An antibody Fv against a helical site on a Paenibacillus immunity protein

A lone tyrosine is the only aromatic residue in the site studied here, a helical surface on an Immunity protein 63 domain-containing protein from Paenibacillus. The rest of the site mixes aliphatic, polar and charged side chains. The binder is an antibody Fv, numbered sequentially along each chain. All structures and binding effects are computed, and none has been tested by experiment.

Target sequence, possibly one domain of the protein: MKNKNYYELFPGVLTKGYSNAESVYIEDDLFVFLRPAIKNGYEPFESFNRFEIPKENWVQIISGFVIIREYLYNHQTTELAEYIQPHFKTQTESFLKKYLKNRVLIDEIINDLITWIEEQLITNECITLIGL

Starting Fv: VH: DVQLKQSGPGLVQPSQSLSITCTVSGFLLMLKSIHWVRQSPGKGLEWLGVILLNGQRLYNAAFISRLTISKDNSKSQVFFKMNSLQANDTGIYYCGRDKAFVYIDYWGQGTSVTVSS VL: DIQMTQTTSSLSASLGDRVTISCRASQDVFQRLNWYQQKPDGTVKLLIYYASKLQSGVPSRFSGSGSGTDYSLTISNLEQEDIATYFCQQSRSTPWTFGGGTKLEIK

Computed backbone of the complex, before any changes:
Amino acid sequence: MKNKNYYELFPGVLTKGYSNAESVYIEDDLFVFLRPAIKNGYEPFESFNRFEIPKENWVQIISGFVIIREYLYNHQTTELAEYIQPHFKTQTESFLKKYLKNRVLIDEIINDLITWIEEQLITNECITLIGL
Amino acid sequence: DVQLKQSGPGLVQPSQSLSITCTVSGFLLMLKSIHWVRQSPGKGLEWLGVILLNGQRLYNAAFISRLTISKDNSKSQVFFKMNSLQANDTGIYYCGRDKAFVYIDYWGQGTSVTVSS
Amino acid sequence: DIQMTQTTSSLSASLGDRVTISCRASQDVFQRLNWYQQKPDGTVKLLIYYASKLQSGVPSRFSGSGSGTDYSLTISNLEQEDIATYFCQQSRSTPWTFGGGTKLEIK
Repeated sequence: MKNKNYYELFPGVLTKGYSNAESVYIEDDLFVFLRPAIKNGYEPFESFNRFEIPKENWVQIISGFVIIREYLYNHQTTELAEYIQPHFKTQTESFLKKYLKNRVLIDEIINDLITWIEEQLITNECITLIGL
Repeated sequence: DVQLKQSGPGLVQPSQSLSITCTVSGFLLMLKSIHWVRQSPGKGLEWLGVILLNGQRLYNAAFISRLTISKDNSKSQVFFKMNSLQANDTGIYYCGRDKAFVYIDYWGQGTSVTVSS
Repeated sequence: DIQMTQTTSSLSASLGDRVTISCRASQDVFQRLNWYQQKPDGTVKLLIYYASKLQSGVPSRFSGSGSGTDYSLTISNLEQEDIATYFCQQSRSTPWTFGGGTKLEIK
């Protein structure tokens, strides 16, 4: 798998010389469906930049992740399209066709992401989102 | 250590309200959703609802007309209130910590509730 | 609503036995199937999540399996502390629903 784009989550603020060994990564294909929750919870967000997103904003972002995961998992494409905006409707259908066989794996990936975020926010006041 | 400690009266008169407080420790309430489940002799375990980490509520449709769940993050407390209790509401009421809207990983000790005639 | 059925309400077995408790869903729950243990004093613990994943701190003699609508909990090498009622639960959709429970007793 070459040429995949990723978004990076780093616990805390960036400093010069940081090691990305503490980071987790979200593949671009999955991030497309998570982006609306991030934007709704942190209005300044835009793709291909970096943002130190405070703990309070992550509470709203996580809640959006749960909604999106439930819609994906239960094949609720109309509800999902309304949540993530009409222009994503074709992508939602394509994504579901591509990943329908893997809905358990996708459910676990999003669950692991939510869990990681919750754990990092115990000791960090923010998580930095980096577009790669 | 994760704990959910429940308090509230165990004996309730018919038509009155039940109030239970679930006090949590060992985690940040603002980052976790809290479920309520009851157990009755005739119906076994029933999911009653959840308050999500952001304060939104989802209720079982069978209880939505008389159930209110609320919380105070600063006190680490979740509040359960159910109105118009009848004898068939007798049972054990639990709060439980959600894990990513998939399962309940820690349960409170339960509050035994009897609705007397 | 998704209905969960545990056809065996009570089960008696000997120490050291291997027991299997069955759970059937009214529709596919896609591995969103959890198992809980309720002790006689009312204490409830999670045992298994995602049908087969063992919760931290739960003895390895507990295991879960199944897919689609049919799931099971297996307890190998039964111990005295395993006296409890076991419930399956689906989290595919709200309302979350539980099986009727299987009470396990040791002869």

In the starting model, the light-chain loops surround that tyrosine, target Y73, and reach D107 and E108. The heavy-chain loops cover the stretch from target K55 to E70 and another from N111 to L121. Each variant is built on the running best and compared with it, beginning with this design.

The first variant is light-chain F30->N + R32->N, both in CDR-L1. F30 packs against target Y73 and R103, with a backbone hydrogen bond to Y73. R32 lies against Y73 and forms salt bridges with target E70 and D107, but is also near the positive R69. Predicted binding is essentially unchanged, and the starting design is retained. N30 rests on target V104 and N32 has no steady partner, while heavy-chain L52 and L58 pick up target S63 and I67. Gains and losses may cancel, though the effects of the two mutations cannot be separated.

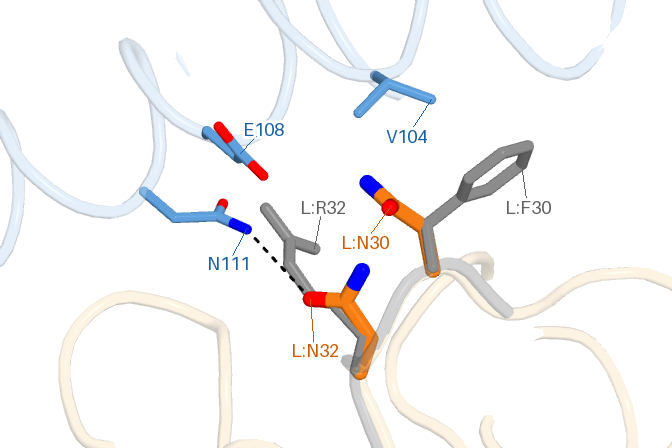
Light-chain F30->N + R32->N near target V104, E108 and N111, with the old binder laid onto the new pose, old side chains in gray, new ones in orange and target residues in blue. Throughout, dashed lines are the polar contacts of just the one model drawn; the discussion ignores those that don't recur across predictions.

Heavy-chain K32->D + L53->S alters CDR-H1 and CDR-H2. K32 forms a salt bridge with target E118, and L53 packs against target V59, I62 and S63. The pair is predicted to impair binding severely and is discarded. The variant has no reliable placement on the target. Aspartate would face a like charge and serine would leave a hydrophobic patch uncovered, so either could be responsible.

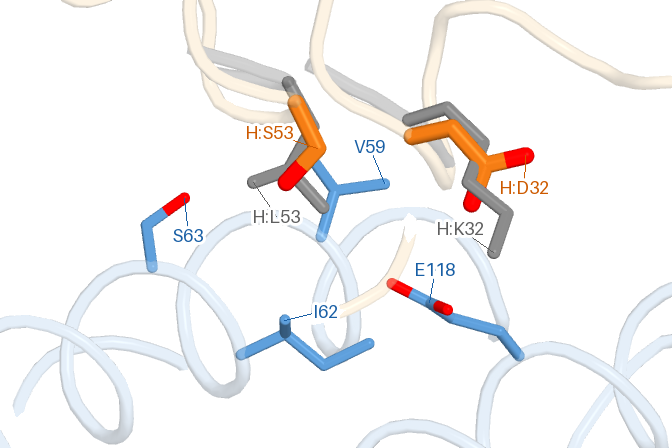
Heavy-chain K32->D + L53->S laid onto the earlier design's pose, with target V59, I62, S63 and E118.

Light-chain Y50->H changes a CDR-L2 tyrosine that hydrogen bonds to target D107 and packs against D107 and E108. The modelled interaction gets weaker, so tyrosine stays. Histidine keeps the hydrogen bond but loses the packing, and light-chain Q31 leaves target V104. The smaller ring may cover this surface less well.

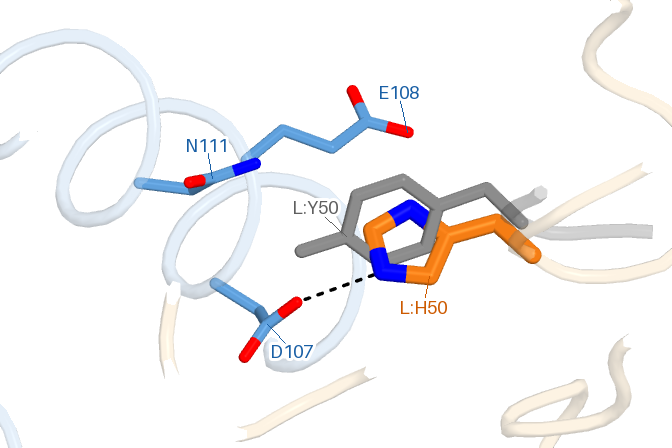
Light-chain Y50->H with target D107, E108 and N111.

Light-chain Y50->E replaces the same tyrosine, in contact with target D107 and E108, with an acid. Expected affinity stays about level, and the mutation is not adopted. E50 makes no lasting contact, while heavy-chain contacts rearrange, including a new backbone hydrogen bond from F101 to target R69. That shift may compensate, but the contacts do not clearly explain why glutamate fares better than histidine beside two acids.

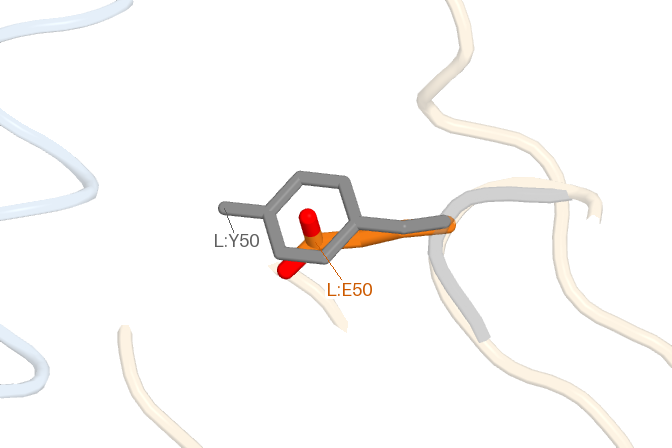
Light-chain Y50->E, with the old binder laid onto the new pose and no target residue close enough to be drawn.

The next variant combines heavy-chain N54->Q + light-chain R32->V. N54, in CDR-H2, hydrogen bonds to target Q60 and S63, and R32 bridges target E70 and D107. The combination is predicted to destabilize the complex greatly and is dropped. No dependable binding geometry emerges. Glutamine may be too long for the spot that asparagine occupies, although a contribution from valine cannot be excluded.

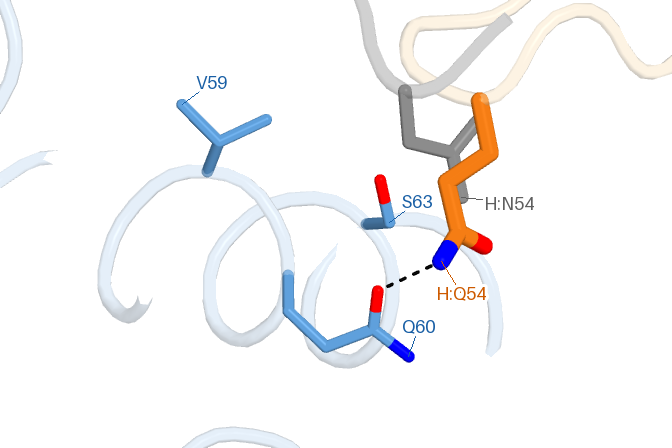
Heavy-chain N54->Q with target V59, Q60 and S63.

Heavy-chain N54->F, made alone, puts an aromatic ring in place of the amide that bonds to target Q60 and S63. It is expected to reduce affinity sharply, and N54 is kept. The model cannot settle on a pose. Phenylalanine is bulky and has no side-chain hydrogen bonding groups, which suggests that this position needs a short polar residue.

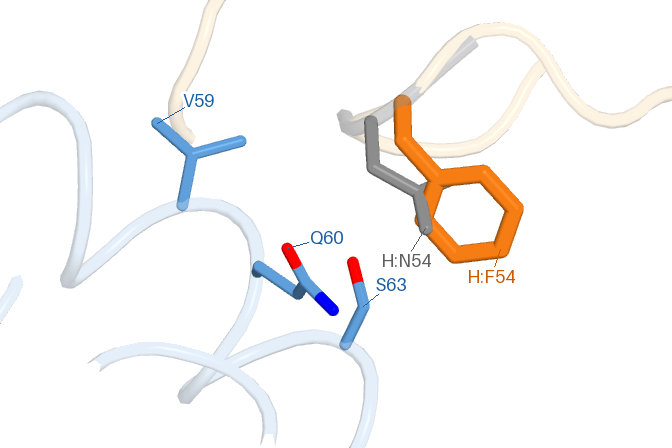
Heavy-chain N54->F with target V59, Q60 and S63.

Light-chain R32->M substitutes a flexible, neutral side chain for the arginine that pairs with target E70 and D107 and sits near R69. The modelled interaction gets stronger, and this variant becomes the running best. M32 only grazes target R69. Heavy-chain L52 gains contact with target S63 and light-chain Y50 hydrogen bonds to target N111, while a few other packing contacts lapse. Repulsion from R69 and the cost of desolvating arginine may have outweighed the salt bridges. Charge removal is not necessarily enough, since the paired variants carrying asparagine or valine here show no predicted gain.

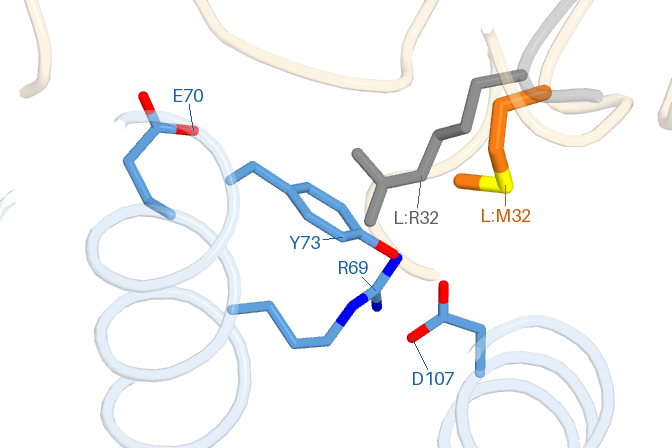
Light-chain R32->M with target R69, E70, Y73 and D107.

Heavy-chain L52->F enlarges a CDR-H2 leucine that now packs against target S63, V66 and I67. The complex is predicted to be far less stable, and the running best stands. The Fv can no longer be positioned with confidence. Both residues are hydrophobic, so the likely problem is the fit of a rigid ring against the helix.

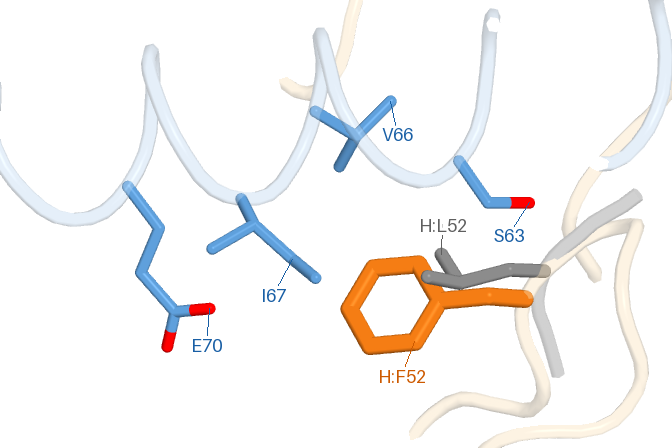
Heavy-chain L52->F with target S63, V66, I67 and E70.

Heavy-chain L53->F makes the same exchange at the neighboring leucine, which rests on target V59 and I62. A large drop in affinity is expected, and the mutation is rejected. Its pose is uncertain. Together with the earlier serine pair, this suggests that the patch suits a medium-sized aliphatic side chain.

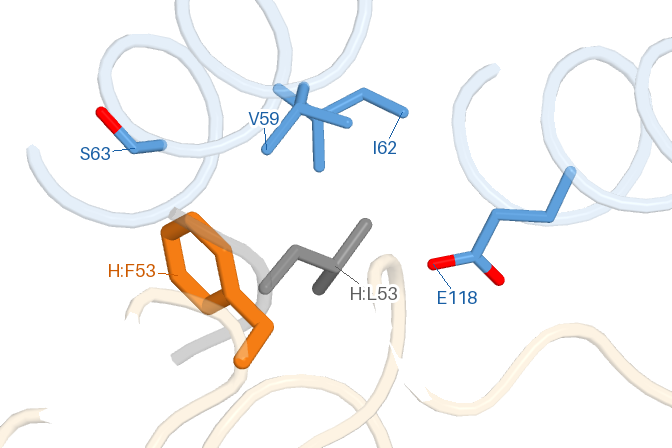
Heavy-chain L53->F with target V59, I62, S63 and E118.

Heavy-chain L31->Q + L53->Y changes the CDR-H1 leucine on target L121 and I122 along with the leucine on V59 and I62. The modelled interaction gets much weaker, so both leucines remain. No trustworthy complex is obtained. Given the phenylalanine result, tyrosine at position 53 could account for this alone. Glutamine would bring a polar group to a hydrophobic contact, but its own effect is unresolved.

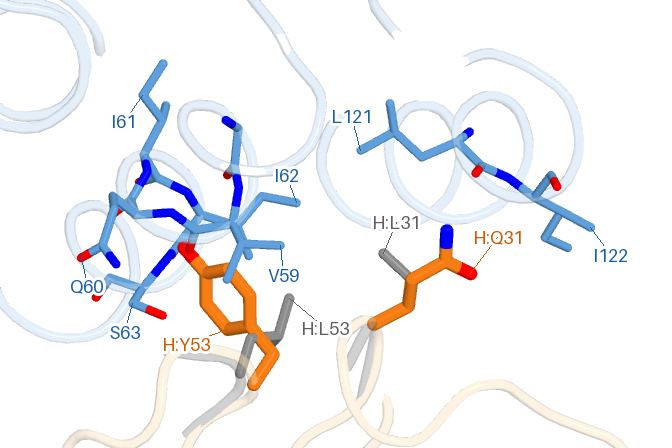
Heavy-chain L31->Q + L53->Y laid onto the earlier design's pose, with target residues including V59, I62, L121 and I122.

Light-chain T94->Y concerns a CDR-L3 threonine that, in the running best, packs against target E70 and hydrogen bonds to it through both backbone and side chain. The mutation is predicted to impair binding heavily and is set aside. The model offers no convincing docked arrangement. Tyrosine carries its hydroxyl much farther from the backbone and probably cannot reproduce this close fit.

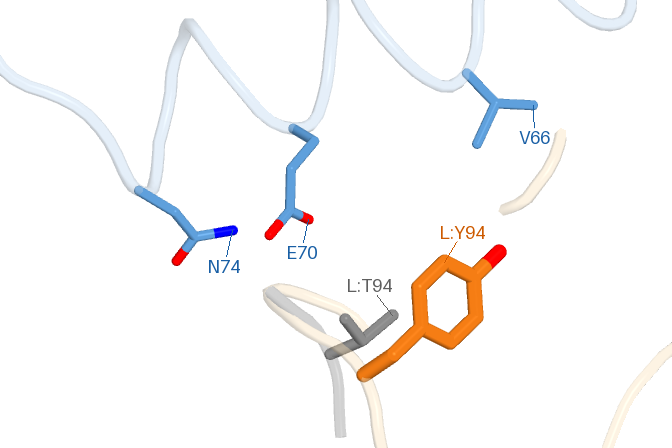
Light-chain T94->Y with target V66, E70 and N74.

Light-chain Y50->R returns to the CDR-L2 tyrosine, which now packs against target E108 and hydrogen bonds to N111. It is expected to enhance affinity and is carried forward alongside M32. R50 keeps the E108 packing without the N111 bond. A long cationic side chain plausibly suits the acidic surface of D107 and E108, although it forms no salt bridge in the model. The neutral glutamate result, obtained before R32->M, cautions against charge as the whole explanation.

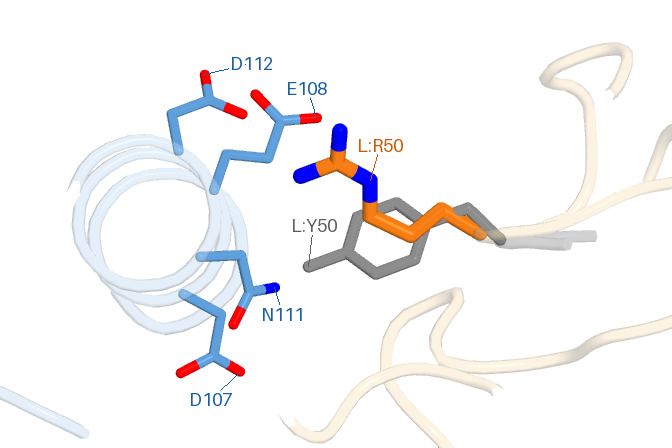
Light-chain Y50->R with target D107, E108, N111 and D112.

Heavy-chain K99->T + F101->G shortens two CDR-H3 residues. K99 only brushes target T115, while F101 packs against target V66 and makes a backbone hydrogen bond to R69. The pair is predicted to stabilize the complex, and both mutations enter the running best. T99 packs against T115, and G101 keeps the backbone bond while giving up V66. Light-chain K53 regains a salt bridge with target E108, and light-chain R92 no longer lies near the like charge of target R103. A less bulky loop may let the Fv seat better, but neither mutation can be credited individually.

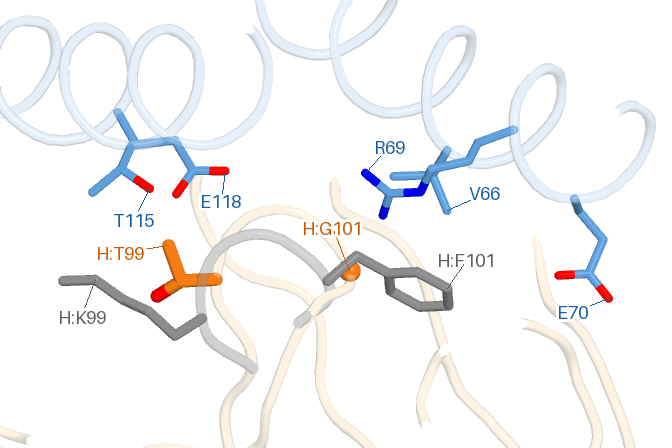
Heavy-chain K99->T + F101->G with target V66, R69, E70, T115 and E118.

Light-chain Q31->E adds a charge to a CDR-L1 residue in marginal contact with target V104. The modelled interaction is about as strong as before, and Q31 is retained. Glutamate is equally peripheral and forms no salt bridge with the nearby target R103, which probably explains the indifference.

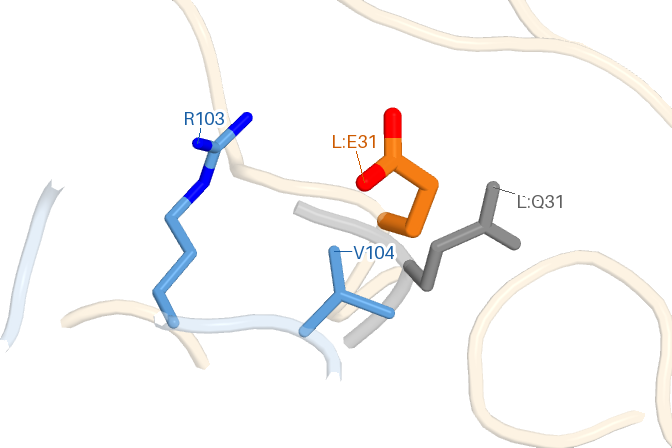
Light-chain Q31->E with target R103 and V104.

Light-chain M32->R restores the original arginine in place of a methionine that lightly contacts target R69 and D107. The reversion is predicted to impair binding, so M32 stays. The salt bridges to target E70 and D107 and the packing on Y73 return, but so do the like-charge approaches of R32 to target R69 and light-chain R92 to target R103. Heavy-chain L31 loses target I122, and heavy-chain L52 loses S63 and V66. Arginine appears to secure its local contacts at the expense of heavy-chain packing.

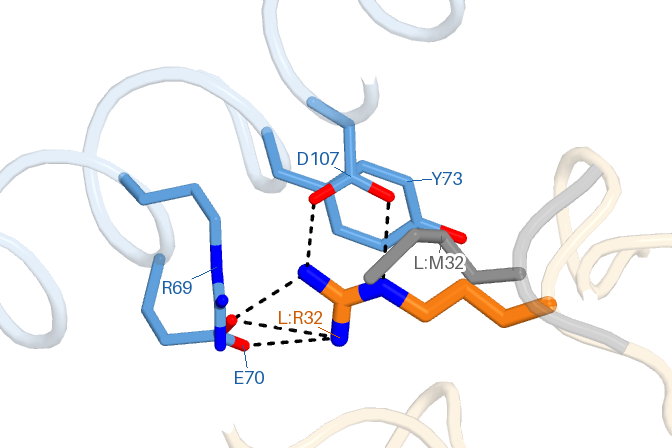
Light-chain M32->R with target R69, E70, Y73 and D107.

Heavy-chain N54->D swaps the amide that hydrogen bonds to target Q60 and S63 for a carboxylate of similar size. Little change in affinity is expected, and the running best keeps N54. Aspartate preserves the S63 hydrogen bonds and packs against target V59, Q60 and S63, though the Q60 bond is lost. Set beside glutamine and phenylalanine, this suggests that short length and polarity matter more here than charge.

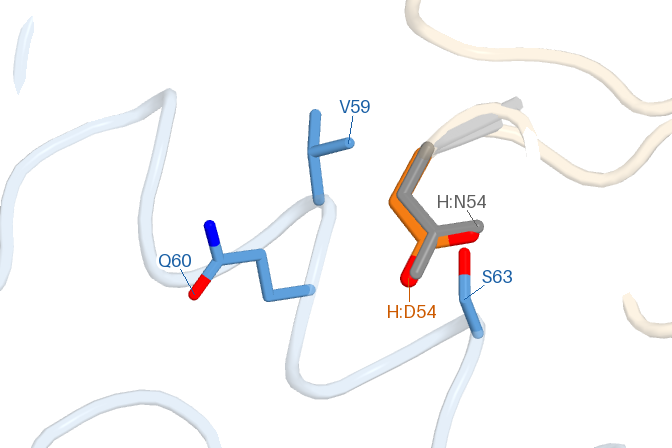
Heavy-chain N54->D with target V59, Q60 and S63.

The best design overall carries heavy-chain K99->T + F101->G and light-chain R32->M + Y50->R. Its interface is modelled with confidence, and it is predicted to bind far better than the starting design.

Final Fv: VH: DVQLKQSGPGLVQPSQSLSITCTVSGFLLMLKSIHWVRQSPGKGLEWLGVILLNGQRLYNAAFISRLTISKDNSKSQVFFKMNSLQANDTGIYYCGRDTAGVYIDYWGQGTSVTVSS VL: DIQMTQTTSSLSASLGDRVTISCRASQDVFQMLNWYQQKPDGTVKLLIYRASKLQSGVPSRFSGSGSGTDYSLTISNLEQEDIATYFCQQSRSTPWTFGGGTKLEIK

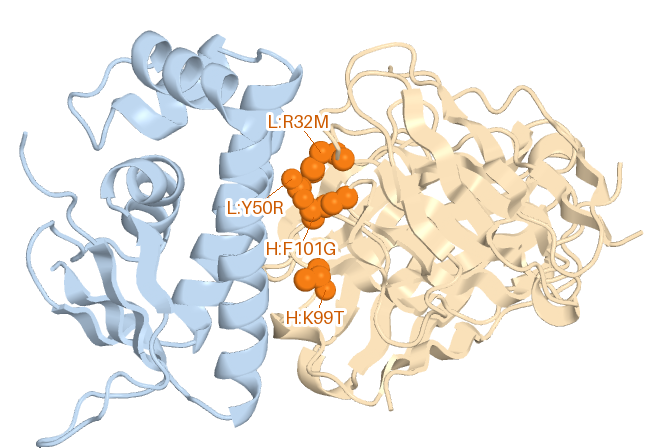
The whole final complex, with the target in pale blue, the binder in pale orange and side chains that differ from the start as orange spheres.

On the heavy chain, the predictions favor a closely fitted CDR-H2: leucine at 52 against target S63, V66 and I67, leucine at 53 against V59 and I62, and asparagine or aspartate at 54 bonding to S63. Heavy-chain L31 on target L121 and I122 and K32 opposite E118 complete that side, although neither is tested alone. In CDR-H3, the small pair T99 and G101 is preferred, with the loop backbone bonding to target R69.

On the light chain, the predictions favor threonine at 94 against target E70, neutral methionine at 32 near R69, and arginine at 50 beside K53 facing E108. F30 and R92 cover target Y73 in the final model, and position 31 tolerates either glutamine or glutamate. The modelled results argue against aromatic rings at heavy-chain 52, 53 and 54 or light-chain 94, against histidine at light-chain 50, and against arginine at light-chain 32, despite the salt bridges it offers.